Side-chain swaps in a minibinder against a clostridial DAD domain-containing protein

A phenylalanine near the start of a target helix offers its ring at one end of this site, and a strip of nonpolar side chains, edged with charged ones, runs away from it. The target is a DAD domain-containing protein from Clostridia. All structures and binding effects here were computed from modelled complexes, and none was measured.

Target sequence: MIYPDFYPFYATQGSPGFYNEEREQEKEFDLMRSYYPDTARRIQEKAEAQCQLLDYEGSRLYDEYPDRFMLYHICHQVKGQMEGDTSVQEIPGGFLDDLIEVLVYQEISRRRCRRRRCRKCFRTEY

Starting binder: MSEDEILLSAAVRRAAKAVERYRNESSDDRTIAKTVARLLKFQVYQMGGNEELLRILREILRRV

This is the structural model for those sequences.
Amino acid sequence: MIYPDFYPFYATQGSPGFYNEEREQEKEFDLMRSYYPDTARRIQEKAEAQCQLLDYEGSRLYDEYPDRFMLYHICHQVKGQMEGDTSVQEIPGGFLDDLIEVLVYQEISRRRCRRRRCRKCFRTEY
Amino acid sequence: MSEDEILLSAAVRRAAKAVERYRNESSDDRTIAKTVARLLKFQVYQMGGNEELLRILREILRRV
Repeated sequence: MIYPDFYPFYATQGSPGFYNEEREQEKEFDLMRSYYPDTARRIQEKAEAQCQLLDYEGSRLYDEYPDRFMLYHICHQVKGQMEGDTSVQEIPGGFLDDLIEVLVYQEISRRRCRRRRCRKCFRTEY
Repeated sequence: MSEDEILLSAAVRRAAKAVERYRNESSDDRTIAKTVARLLKFQVYQMGGNEELLRILREILRRV
């Protein structure tokens, strides 16, 4: 399925208002994730699992500035979990490294925004 | 740029560099890059629609 650049239209579809924006945003994220090719989907799943292990009160995941060693560790674990996965064996190693970093950083950013209830992440109105 | 956008900005910029580096790769790699860029764009909108990041993502999508 080819998905065009209609994110603004689709993202606003069915949203009942500002008090439900977090739930609707999660539903929209889940839908977009379902269009991932198998490789990206598997990496996303590993990134989510690794982030979940760190997702607790007082975790370094939520420090004001992300810890670079933590970021490296998560990416390294995800890469190790992808070794032996046939969906990535045809991917150049440098591209795979970049893809892992992109997806891990995206997942951490998403979790930080949800936990902190960032106004920019969930709504822009007063 | 707010601290909440630090990692998202890093992800977007890494994606841009990856597309530039690997623009001659297989169609599967381009499909992966396209799908990831679309999801990143969605997330940028959710965080307030930072125009610099959107410009980068539109360029990624134009190239793939």

That phenylalanine is the target's F95. The binder's first helix lay along target Y65, Y105, V102 and D98, while its second ran from target F95 past Y36 to M32 and F29. Each mutant carried two swaps in the binder and was compared with the parent, meaning the best design up to that point.

The first mutant combined A18N and L39Q. A18 rested against target D98, and L39 sat among target F29, M32, Y36 and Q106. The pair is worth a look, because it severely impaired predicted binding. No reliable complex emerged. A polar amide may have suited the largely nonpolar surroundings of position 39 poorly, though A18N could also have contributed.

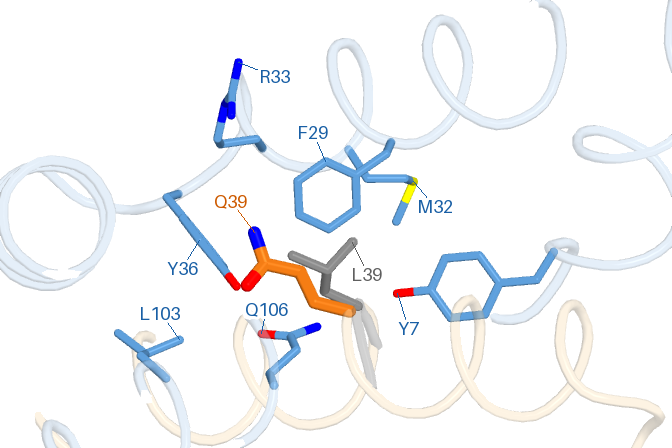
L39Q laid onto the parent's pose, with the old side chain gray, the new one orange, and target residues including F29, M32 and Y36 blue. Only one of the repeated predictions is pictured each time, with dashes for its possible hydrogen bonds; only those that persist from model to model count as bonds in the text.

Next, L39Y replaced the same leucine, while A15G removed a methyl group that only grazed target V102. Following these swaps, the binder was predicted to bind far more weakly. Its placement was uncertain, but glycine tends to destabilize helices, and tyrosine may have been too bulky at position 39.

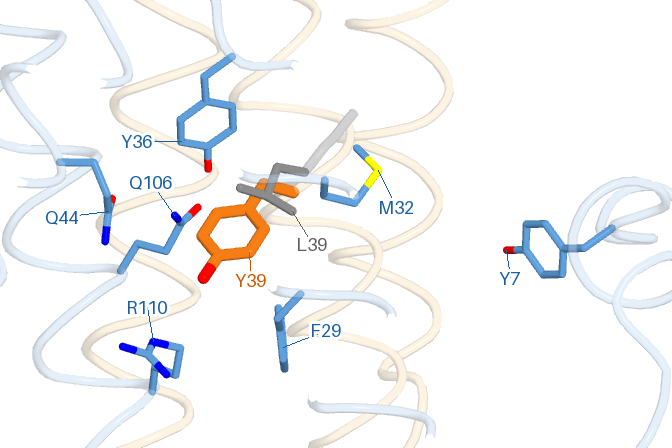
L39Y among target F29, M32, Y36 and Q106.

L39I then came with D4F, which replaced an aspartate salt-bridged to target R116. Here is the call for this pair: predicted binding was sharply down. The model gave no dependable contacts. Phenylalanine cannot form that salt bridge, and isoleucine branches closer to the backbone than leucine, so either swap could have been responsible.

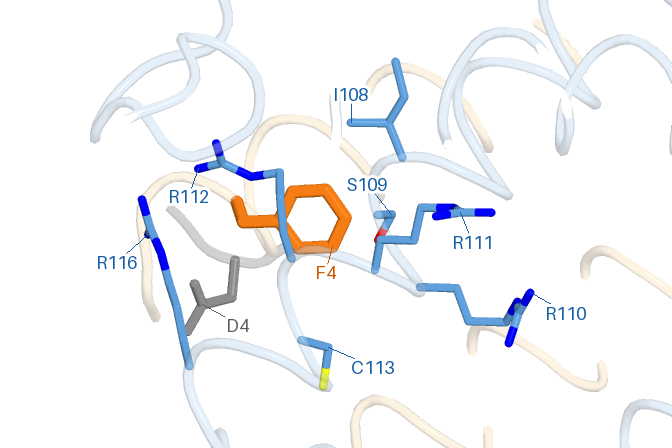
D4F laid onto the parent's pose, near target R112, C113 and R116.

F42Q and M47W both altered the second helix. F42 lay against target E28, F29 and M32, whereas M47 just brushed target S109 and C121. This mutant deserves a look, because modelled binding fell steeply. There was no trustworthy pose to inspect. Losing nonpolar cover over target M32 was one plausible cause, and crowding by the tryptophan was another.

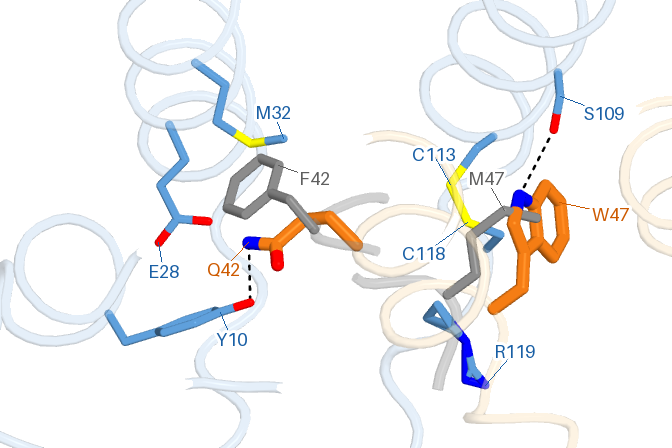
F42Q and M47W with target E28, M32, S109, C113 and C118.

A11R and L40N changed the middle of the interface, where A11 met target V102 and L40 met target Q106. With these swaps, the binder was expected to bind much more weakly, and the starting design remained the parent. The complex could not be modelled convincingly. Arginine may not have fitted the alanine's space, and asparagine would have offered less nonpolar surface than leucine.

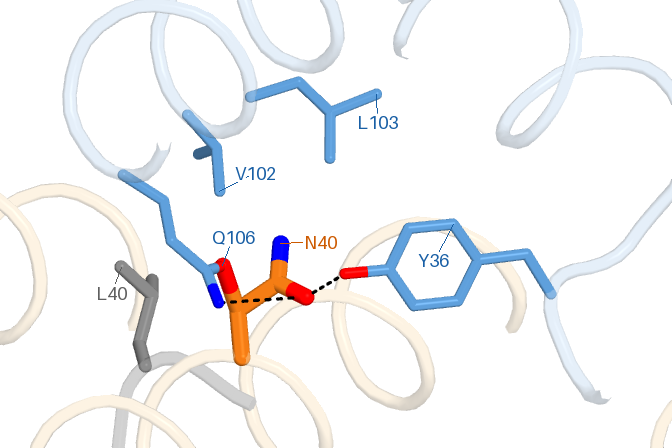
L40N beside target Y36, V102, L103 and Q106.

A33F was paired with L39P. A33 had no consistent contact with the target, and L39 still occupied its place by target F29, M32, Y36 and Q106. The call here: predicted binding was up by a wide margin, and this mutant became the parent. F33 reached target F95, D98 and L99, while P39 kept the leucine's partners except Q106. Binder Q43 also gained contact with target F29, and binder Y45 with target F122. The new ring probably filled unused space by the target's phenylalanine. Proline usually strains a helix, but its compactness may have let this one settle differently. Neither swap was tested alone, so the credit stays with the pair.

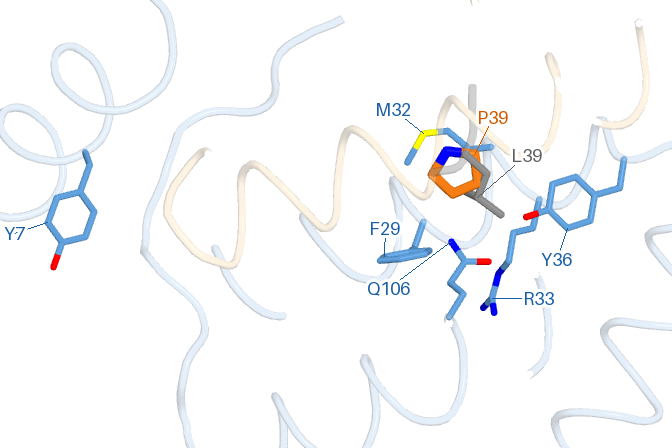
L39P with target F29, M32, R33 and Y36.

On that background came L8D and L40F. L8 only skimmed target S109, and L40 leaned on target Q106. These swaps merit attention, because they badly impaired computed binding. No credible pose was obtained. Aspartate is a poor helix former and costly to bury, and the larger ring at position 40 may have crowded the interface.

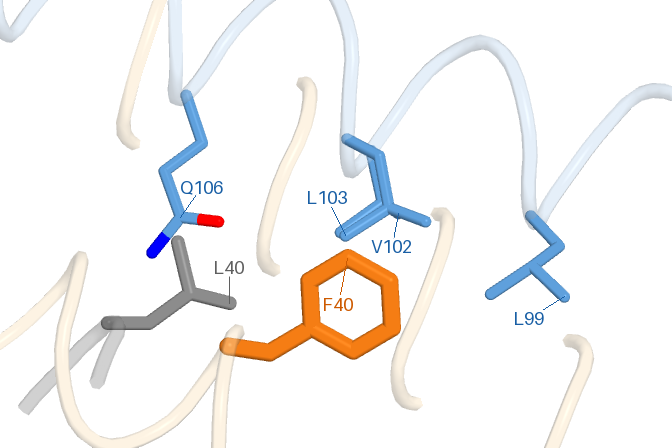
L40F laid onto the parent's pose, by target L99, V102, L103 and Q106.

L7K and Y45R put positive charges on both helices. L7 was nestled among target P66, L71, Y105 and I108, and Y45 touched target F122. Following the two swaps, predicted binding was far weaker. The binder's position was unresolved, but a charge in the leucine's nonpolar pocket seemed a likely liability. Losing the tyrosine ring could have added to it.

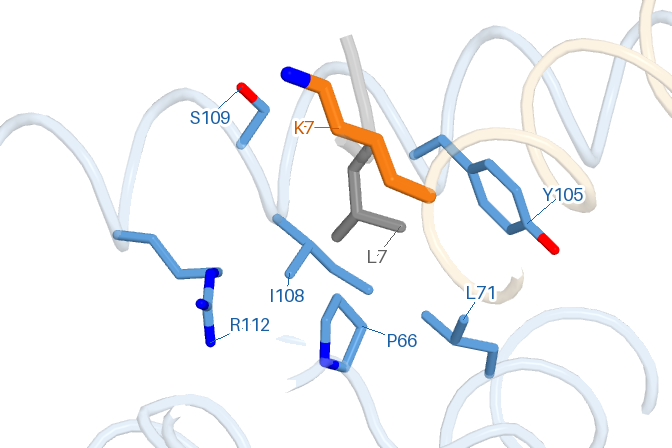
L7K laid onto the parent's pose, among target P66, L71, Y105 and I108.

D4Y and A11I replaced the aspartate paired with target R116 and the alanine facing target V102. Here is the call for them: modelled binding was heavily down. Again no reliable structure resulted. Both positions had now fared poorly with two different replacements, which suggested a need for the salt bridge, for a small residue at 11, or for both.

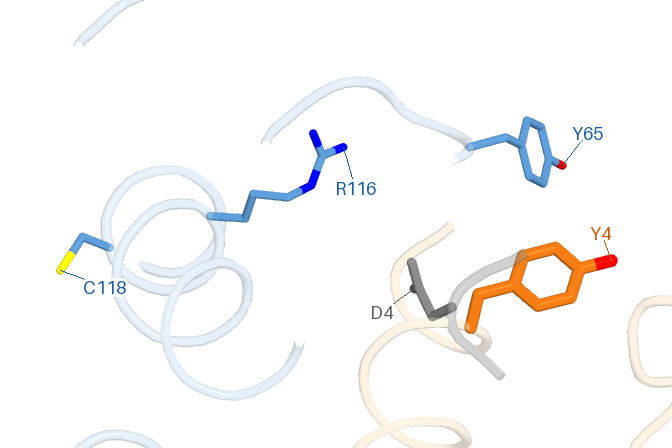
D4Y near target Y65, R116 and C118.

I32F came with F42A. I32 contacted target P37, F95 and L99, and in this parent F42 spanned target Q25, E28, F29, M32 and F122. The combination is worth examining, because it greatly weakened predicted binding. F32 kept target P37 and F95 but lost L99, and A42 hardly reached target E28 and M32. Nearby, binder Q43 and Y45 lost their packing on target F29 and F122, and binder Q46 lost its hydrogen bond to target Q25. Removing the large side chain at 42 probably loosened that whole end, although I32F may have shared the blame.

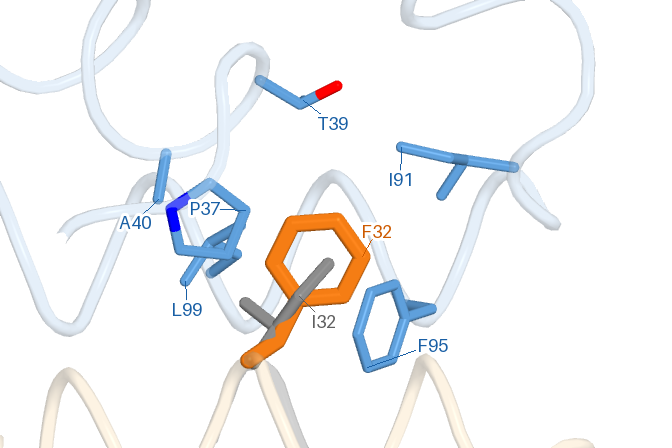
I32F with target P37, T39, F95 and L99.

D29E lengthened an acid lying against target F95, and F42M replaced the ring over target F29, M32 and their neighbors. After these swaps, the binder was predicted to bind about as strongly as before, and the parent was kept. E29 still touched target F95, while M42 held only target E28 and M32. A long nonpolar side chain apparently sufficed at 42, even with a smaller footprint.

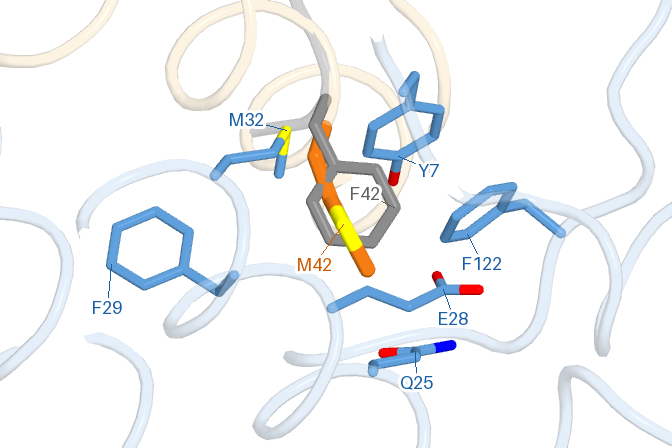
F42M with target Q25, E28, F29, M32 and F122.

F33W and L40F enlarged two nonpolar residues. F33 lay on target F95, D98 and L99, and L40 on target Q106. The call for this mutant: computed binding was far down. Both new rings kept those partners and added target V102. On the binder's first helix, however, A11 shifted from target V102 to Y105, and R14 lost its packing and salt bridge with target D98. The extra bulk may have displaced that helix, at a cost the added contacts did not repay.

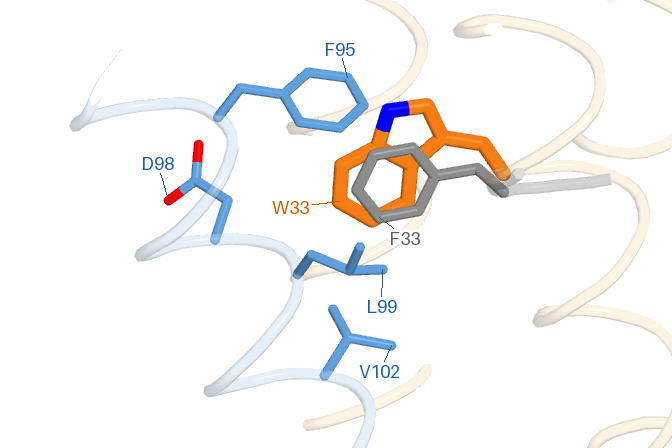
F33W beside target F95, D98, L99 and V102.

E3H was combined with M47N. E3 sat against the like-charged target E64 while forming a salt bridge with target R116, and M47 now rested on target C113 and C118. This pair is worth a look, because it impaired predicted binding. H3 contacted target E64, Y65 and P66, and N47 hydrogen-bonded to target R116. Binder A11 and Q43 lost contact with target V102 and F29, respectively. Giving up the methionine's packing or the salt bridge may have outweighed any relief of repulsion.

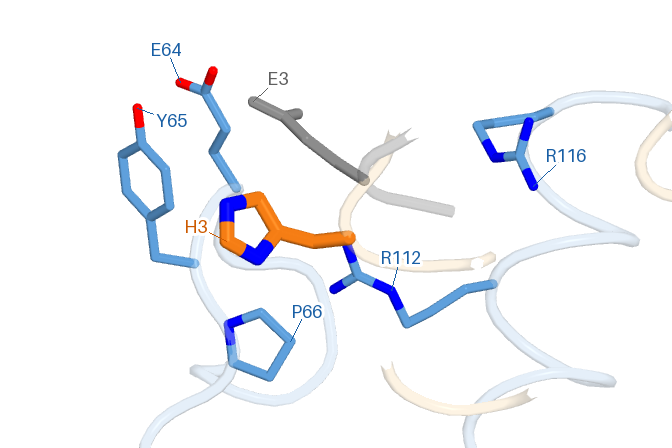
E3H with target E64, Y65, P66 and R116.

A15L and D29I added nonpolar bulk to each helix. A15 was scarcely in reach of target V102, and D29 lay against target F95. Following these swaps, the binder was predicted to bind more strongly, and it became the parent, with F33 and P39 retained. L15 now packed against target V102, and I29 against F95. Binder Y22, I32 and T35 picked up target P92, T39 and Y35, respectively, though contacts with target F29 and C113 from binder Q43 and M47 lapsed. Leucine probably closed a gap, and isoleucine may have suited an aromatic neighbor better than either acid had. Their separate shares are unknown.

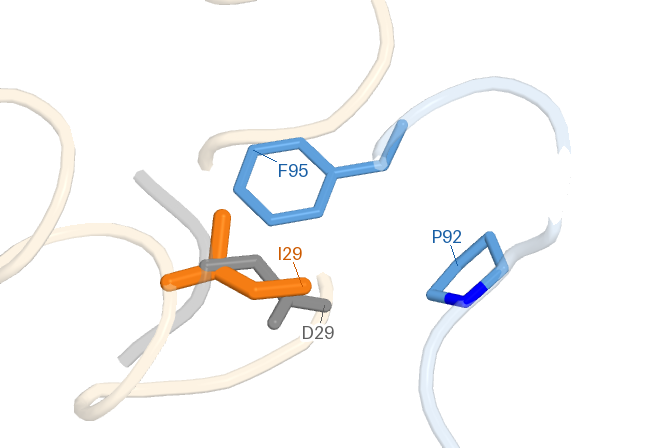
D29I next to target P92 and F95.

E3N and K41Y each removed a charge. E3, still close to target E64, now touched and hydrogen-bonded to target Y65, and K41 formed a salt bridge with target E125. Here is the call: predicted binding was flat, so neither swap was kept. N3 stayed against target Y65, and Y41 made no lasting contact. Binder Y45 and R58 also lost their polar links to target E125. These peripheral interactions may have been worth little, or their loss was offset by reduced repulsion at position 3.

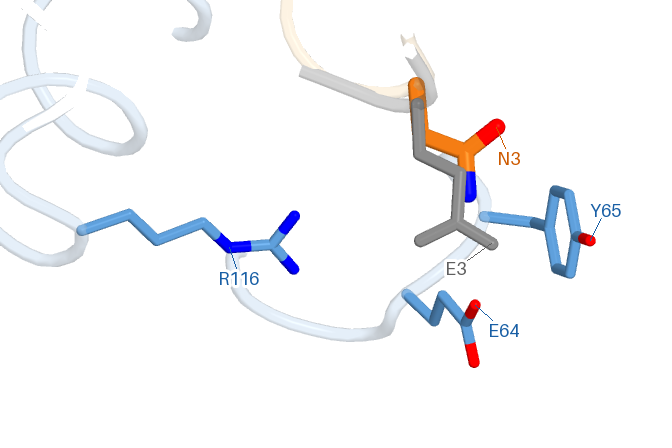
E3N with target E64, Y65 and R116.

P39A was tried with F42M. P39 sat against target F29, M32, R33 and Y36, and F42 reached target Y19, Q25, E28, F29, M32 and F122. The mutant is instructive, because it left modelled binding about where it was, and the parent stood. A39 retained target M32 and Y36, and M42 retained target E28 and M32. Proline therefore seemed dispensable, with small size a likelier virtue at 39 than any special backbone shape.

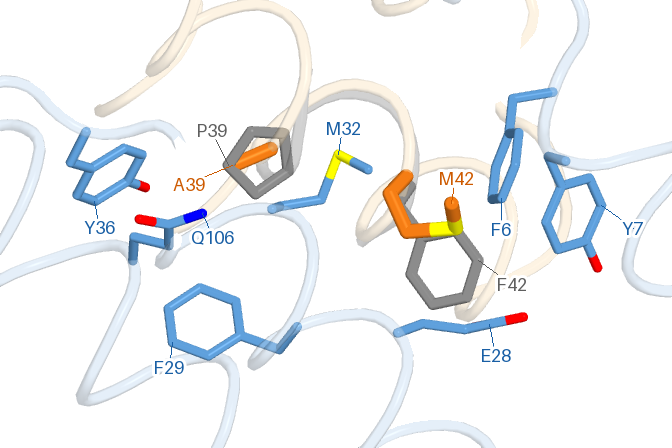
F42M and P39A with target E28, F29, M32 and Y36.

E3P and L7I changed the start of the first helix, where E3 met target E64 and Y65, and L7 met target P66, L71, Y105 and I108. Following these swaps, the binder was expected to bind about as strongly as before, and they were not carried forward. P3 still touched target E64 and Y65. I7 kept target P66 and Y105 but traded L71 and I108 for S109 and R112. The pocket appeared to accept another aliphatic shape, and proline is often tolerated in a helix's first turn.

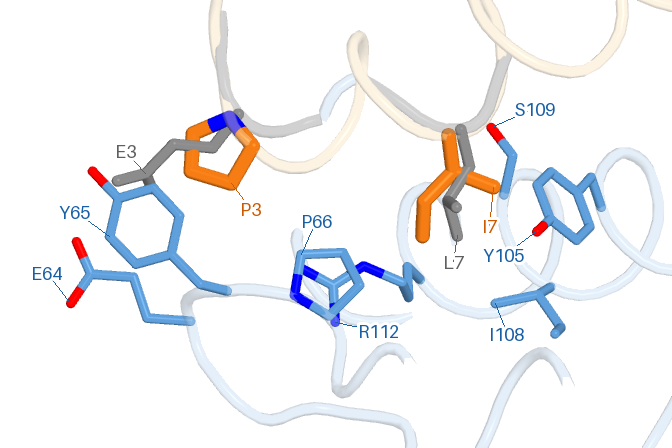
L7I and E3P with target E64, Y65, P66, Y105 and I108.

The best design overall carried A15L, D29I, A33F and L39P. Its predicted binding was far better than that of the start, and its interface was modelled with confidence.

Best binder: MSEDEILLSAAVRRLAKAVERYRNESSDIRTIFKTVARPLKFQVYQMGGNEELLRILREILRRV

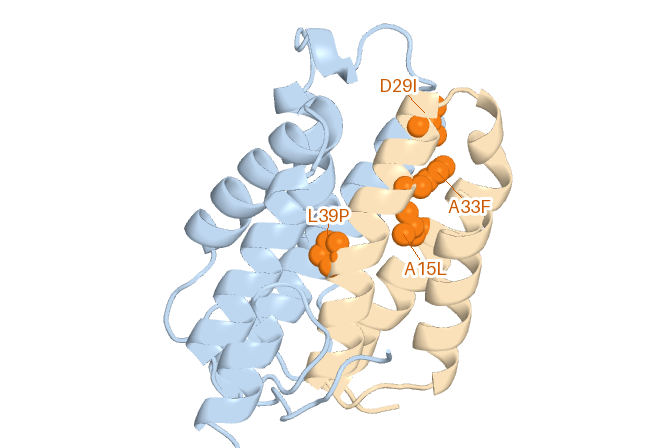
The whole final complex, with the target pale blue, the binder pale orange, and side chains that differ from the start as orange spheres.

For this target, the predictions favored nonpolar cover around its F95, L99 and V102, supplied by binder L15, I29, I32 and F33. They favored a compact proline or alanine at binder position 39, facing target M32 and Y36, alongside phenylalanine or methionine at 42. Leucine or isoleucine suited binder position 7, by target P66 and Y105. The better designs also kept a small A11, an aliphatic L40, and the charged D4 and R14, which in the best design paired with target R116 and with target D98 and E101, respectively. Binder positions 3 and 41 looked more forgiving.

Because the swaps came in pairs, the warnings are inferences. The predictions disfavored mutants that put polar or charged groups in place of the binder's nonpolar residues at 7, 8, 39, 40, 42 or 47, shrank 15 or 42, or traded D4 for an aromatic. They also went against large side chains at 11 and an aromatic ring at 39 or 40, so added bulk seemed useful only where there was room to fill.